Interviewer: The target is a MazG-like nucleotide pyrophosphohydrolase, with this sequence: MSTVEERFELAKGAVEAVAKVTKDMHAIGVYDEPEYKAAAVLLITLTRAMVVLDPEKTREYSKESLEAAKTDILAQRPELASLFDGKGLGQYL

The starting antibody Fv, numbered sequentially along its heavy (H:) and light (L:) chains, is: VH: EVQLLESGGGLVQPGGSLRLSCAVSGITVSKHSMNWVRQAPGKGLEWIGIIYRRGRTYYATWAKGRFTISRDNSKNTVYLQMNSLRAEDTAVYYCARQILSGFPGYVFDLWGQGTLVTVSS VL: DIQMTQSPSSVSASVGDRVTITCQSSPSIGSYDLSWYQQKPGKAPKLLIYEASNLQSGVPSRFSGSGSGTDFTLTISSLQPEDFATYYCGGDGTLSPDYTFGGGTKVEIK

Designer: Every structure and binding effect here is computed rather than measured.

Interviewer: What does H:P104I, in CDR-H3, do?

Designer: Predicted affinity increases, so this becomes the best design so far. The proline lies against the target's Lys37, Val41 and Ile44, whereas isoleucine meets Ala40 and Tyr92. Nearby, H:Leu100 gains packing and a backbone hydrogen bond with Arg77, and the H:Phe103 backbone bonds to Tyr36, although L:Gly93 loses its backbone bond to Lys37. Removing proline's constraint may let the loop settle better against the target's helices.

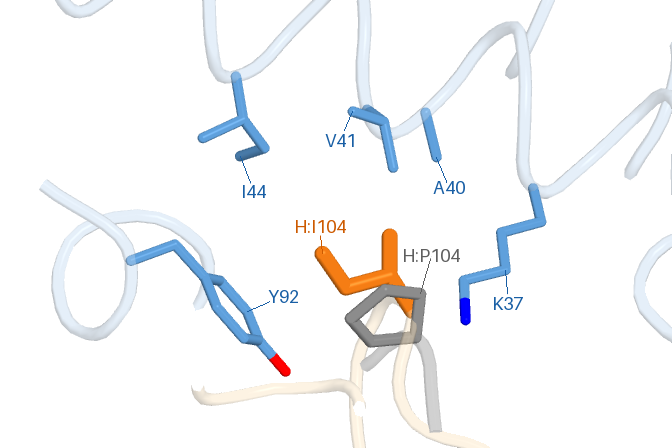
H:P104I with target Lys37, Ala40, Val41, Ile44 and Tyr92, showing the old side chain in gray, the new in orange and the target's residues in blue. The close-ups each come from a single predicted structure, whose polar contacts are dashed; the text goes by what most predictions agree on, which may be fewer bonds.

Interviewer: Keeping that isoleucine, what about H:F103T next door?

Designer: It is predicted to bind more weakly. The phenylalanine packs against Ala40, Leu43, Ile44, Leu89 and Tyr92, with backbone hydrogen bonds to Tyr36 and Tyr92. Threonine retains only Leu89 of these and shifts toward Leu83 and Gly88, while H:Leu100 lets go of Tyr31 and Arg77. A small polar side chain probably cannot fill this hydrophobic patch, so phenylalanine stays.

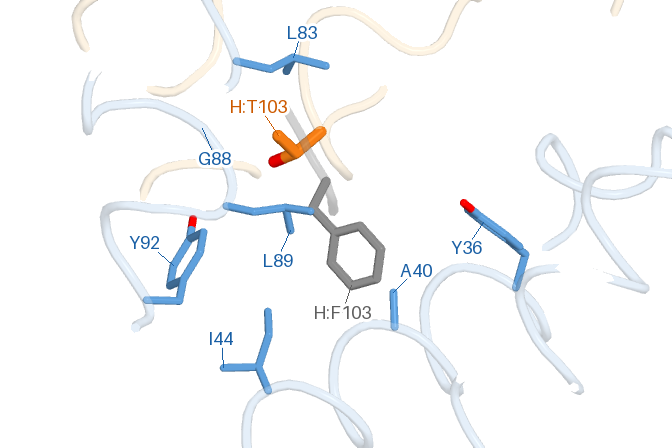
H:F103T with target Tyr36, Ala40, Ile44, Leu83, Leu89 and Tyr92.

Interviewer: How does L:T94G fare in CDR-L3?

Designer: Predicted affinity is about level with the best design so far, which stands. Threonine rests on Ala38 and Val41, while glycine only grazes Lys37. However, L:Leu95 takes over the Ala38 contact and the L:Asp92 backbone bonds to Lys37, so the neighbors may compensate.

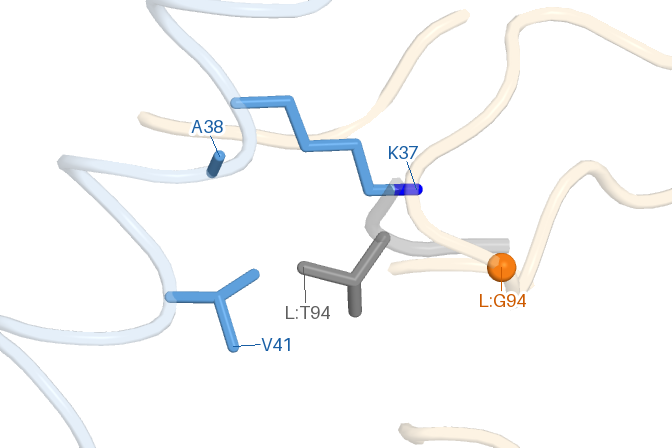
L:T94G with target Lys37, Ala38 and Val41.

Interviewer: And leucine there, L:T94L?

Designer: That design comes out behind in the prediction. Leucine touches Ala38 and Val41 just as threonine does, but H:Leu100 loses Arg77 and H:Phe103 loses Leu43. Since glycine is tolerated, the trouble may be extra bulk nudging the interface out of position. Threonine remains.

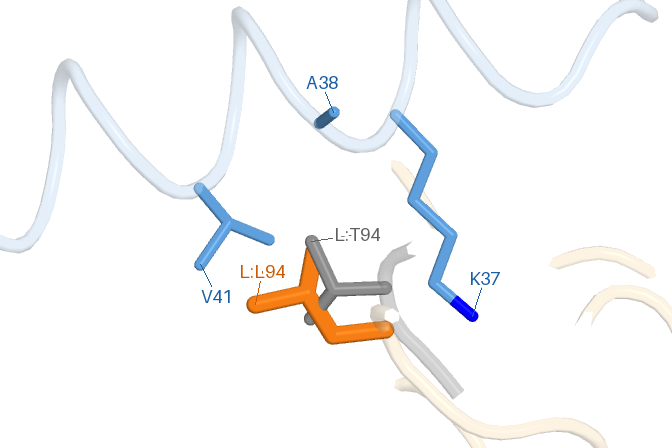
L:T94L with target Lys37, Ala38 and Val41.

Interviewer: What happens with H:Y52R in CDR-H2?

Designer: Predicted affinity falls sharply, and the replacement is dropped. The tyrosine lies across Asp32, Glu33 and Pro34. Arginine might seem suited to those acidic residues, but the variant has no reliably modelled binding arrangement, so its contacts are unknown. The site may need the ring's flat surface more than another positive charge.

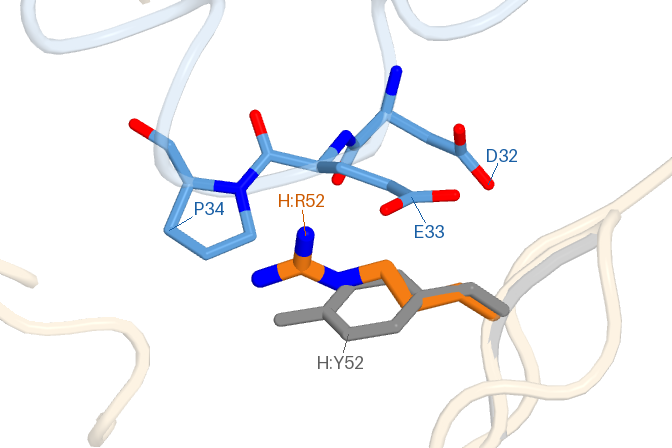
H:Y52R laid onto the earlier design's pose, with target Asp32, Glu33 and Pro34.

Interviewer: Back in CDR-H3, does H:S101V matter?

Designer: The prediction hardly moves, so serine stays. It only brushes Leu83, and valine brushes Leu83 and Tyr92 just as lightly, while L:Gly93 regains its bond to Lys37. The position is probably too peripheral to reward a more hydrophobic side chain.

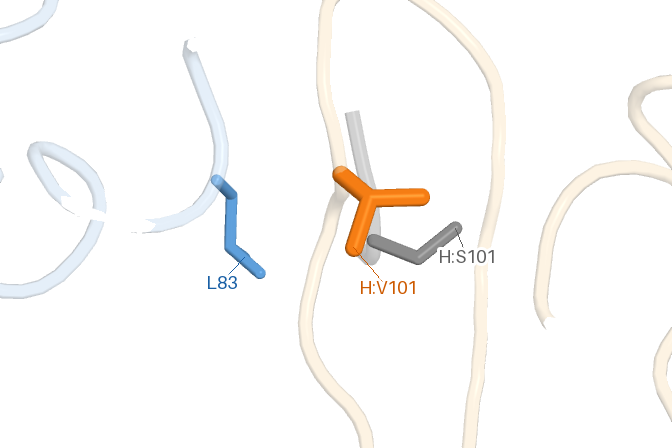
H:S101V with target Leu83.

Interviewer: What about its neighbor, with H:L100F?

Designer: Predicted affinity is essentially unchanged, and leucine is retained. It packs against Tyr31, Tyr36 and Arg77, with a backbone bond to Arg77. Phenylalanine lacks that bond and trades Tyr36 for Asp32, which H:Tyr106 stops packing against. H:Phe103 gains Ile73 but loses its bond to Tyr36. The gains and losses seem to cancel.

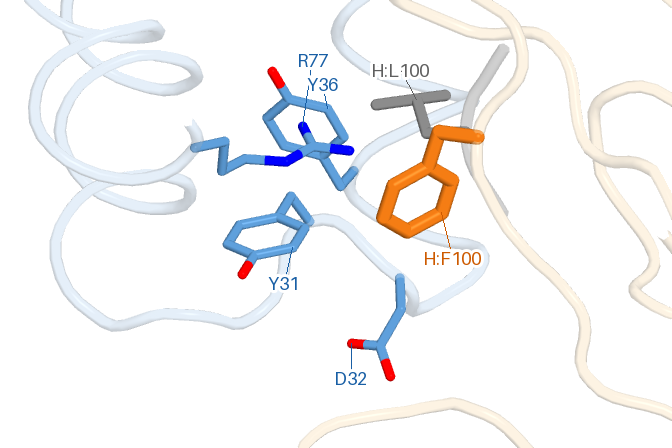
H:L100F with target Tyr31, Asp32, Tyr36 and Arg77.

Interviewer: How does L:D92E in CDR-L3 compare?

Designer: It ties with the best design so far in the prediction and is not carried forward. Both acids form a salt bridge with Lys37, and the L:Gly93 bond to that lysine returns. The flexible lysine can presumably accommodate either length.

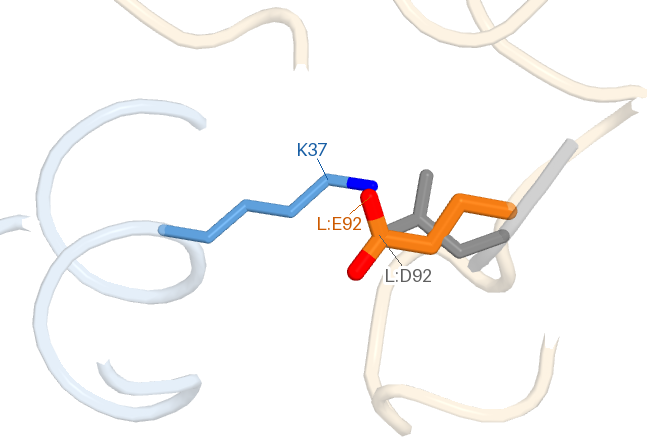
L:D92E with target Lys37.

Interviewer: What does H:R56N do in CDR-H2?

Designer: This design is predicted to bind far more weakly, so arginine stays. It forms salt bridges with Glu33 and Glu35, and asparagine has neither its charge nor its reach. That is a likely explanation, though the variant's placement on the target is too uncertain to show what happens instead.

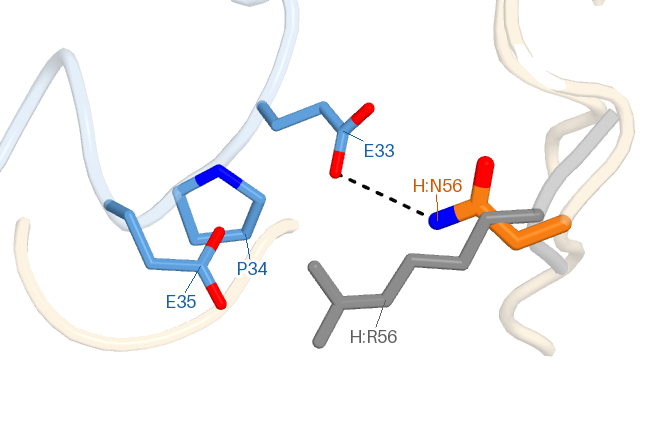
H:R56N with target Glu33, Pro34 and Glu35.

Interviewer: Returning to CDR-L3, what about L:D92A?

Designer: Predicted affinity holds roughly steady, and the best design so far stands. Alanine gives up the salt bridge and scarcely reaches Lys37, while the L:Gly93 backbone bond reappears. With aspartate, glutamate and alanine all comparable, this charge looks dispensable, perhaps because L:Asp33 also pairs with the lysine.

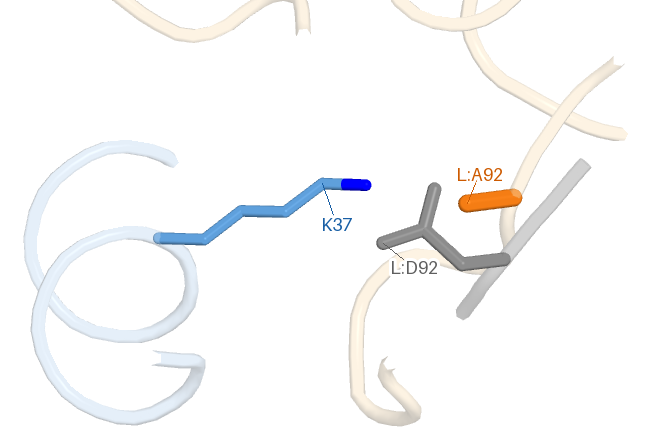
L:D92A with target Lys37.

Interviewer: And H:Y52P in CDR-H2?

Designer: It comes out far behind in the prediction, with no dependable model of how it sits. Proline is unlikely to cover Asp32, Glu33 and Pro34 as tyrosine does, and it may distort the loop. Such different replacements as arginine and proline both faring badly suggests the tyrosine itself matters, and it stays.

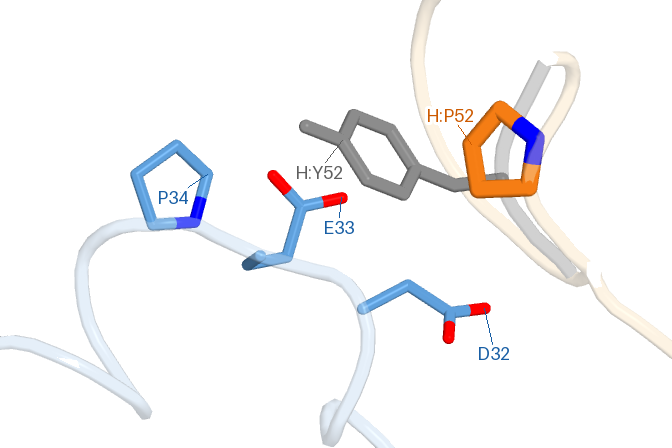
H:Y52P with target Asp32, Glu33 and Pro34.

Interviewer: What comes of H:V107A in CDR-H3?

Designer: Predicted affinity rises substantially, making this the best design so far. Neither valine nor alanine keeps any consistent contact with the target, so the effect appears indirect. H:Arg53 gains a salt bridge with Asp32, H:Phe103 reaches Ile73, and H:Leu100 moves from Tyr31 and Arg77 to Glu79. The smaller side chain may let the loop reseat, although these contacts do not clearly explain so large a gain.

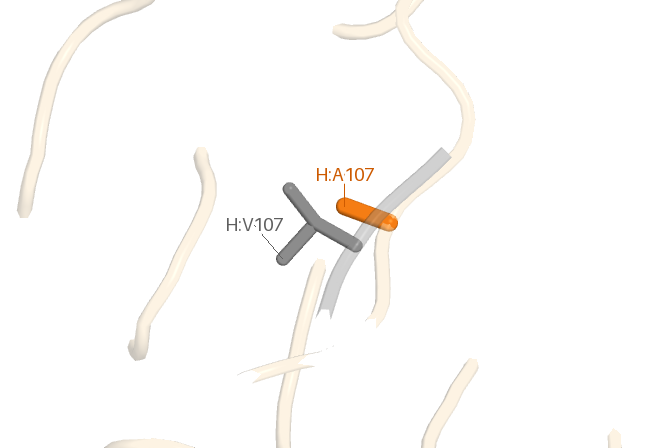
H:V107A, with no target residue close enough to be drawn.

Interviewer: With that alanine carried forward, how does H:S33K do in CDR-H1?

Designer: Predicted affinity decreases, and serine is kept. It hydrogen bonds to Asp32, whereas lysine lies against that residue and bonds to its backbone without forming a salt bridge. H:Arg53 loses its own backbone bond to Asp32, and H:Leu100 loses Glu79. The long side chain probably crowds a spot that is already well served.

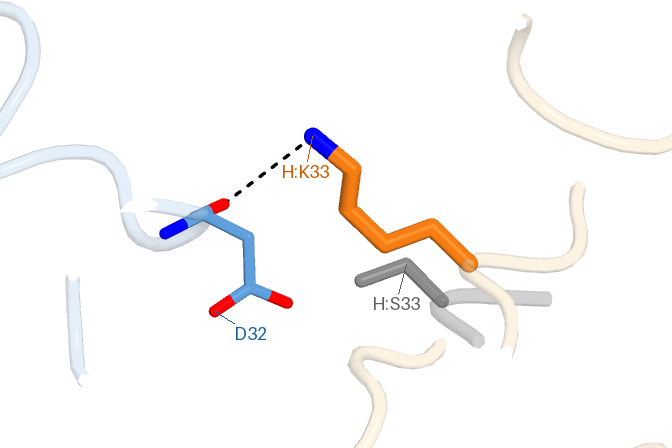
H:S33K with target Asp32.

Interviewer: What about L:Y50V, in the framework?

Designer: It is predicted to bind much more weakly and is set aside. Tyrosine makes only glancing contact with Leu83, and valine has no lasting target contact, which seems too small a difference to explain the drop. But H:Leu100 loses Glu79 and H:Gly102 loses its backbone bond to Arg77, even as H:Tyr106 gains Lys37. The ring may therefore brace CDR-H3.

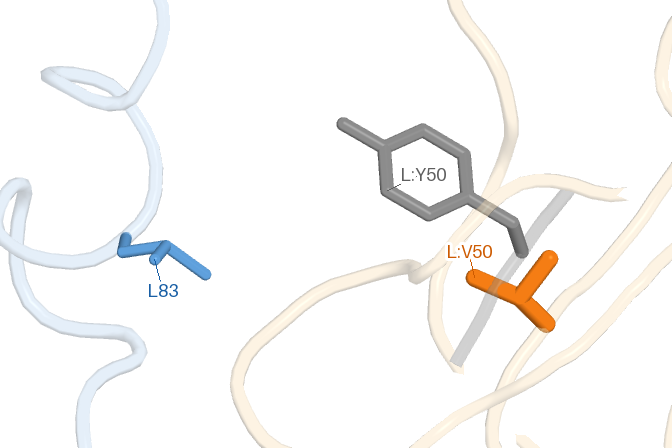
L:Y50V with target Leu83.

Interviewer: And L:D33L in CDR-L1?

Designer: Here predicted affinity falls, so aspartate stays. Its salt bridge with Lys37 gives way to simple packing, and L:Tyr32 loses its contact with the lysine. The L:Gly93 bond returns, apparently without making up for this. Lys37 seems to depend more on this acid than on L:Asp92.

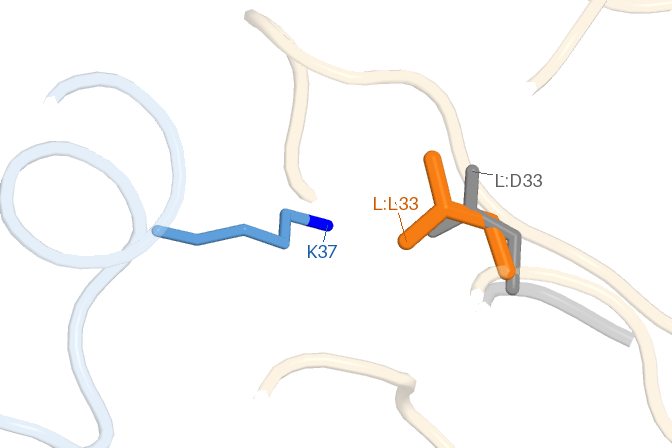
L:D33L with target Lys37.

Interviewer: Which design is best overall?

Designer: The one carrying H:P104I and H:V107A. It comes out far ahead of the start in the prediction, with an interface modelled at moderate confidence. Its sequence is: VH: EVQLLESGGGLVQPGGSLRLSCAVSGITVSKHSMNWVRQAPGKGLEWIGIIYRRGRTYYATWAKGRFTISRDNSKNTVYLQMNSLRAEDTAVYYCARQILSGFIGYAFDLWGQGTLVTVSS VL: DIQMTQSPSSVSASVGDRVTITCQSSPSIGSYDLSWYQQKPGKAPKLLIYEASNLQSGVPSRFSGSGSGTDFTLTISSLQPEDFATYYCGGDGTLSPDYTFGGGTKVEIK

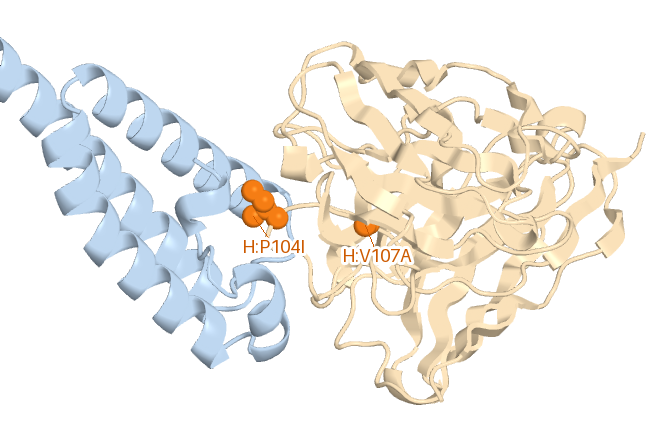
The whole final complex, with the target in pale blue, the binder in pale orange and the side chains that differ from the start as orange spheres.

Interviewer: What does this target want from a binder?

Designer: Along the acidic stretch from Asp32 to Glu35, the predictions favor a small hydrogen bonder at H:Ser33, a flat aromatic at H:Tyr52 and a long positive side chain at H:Arg56. H:Arg53 and H:Arg54 also form salt bridges there, though neither is tested by replacement. For Lys37, they favor an acid at L:Asp33, while L:Asp92 is more forgiving.

The hydrophobic surface seems to want a large ring at H:Phe103, which in the final model meets Ile73, Phe84, Leu89 and Tyr92. Around it, the predictions favor isoleucine over proline at H:104, alanine over valine at H:107 and the retention of L:Tyr50, all plausibly for how they position CDR-H3.

They disfavor extra bulk at L:Thr94, shrinking H:Phe103 or L:Tyr50, and removing the charge of H:Arg56 or L:Asp33. They also argue against placing a positive charge at H:Ser33 or H:Tyr52 simply because the target nearby is acidic.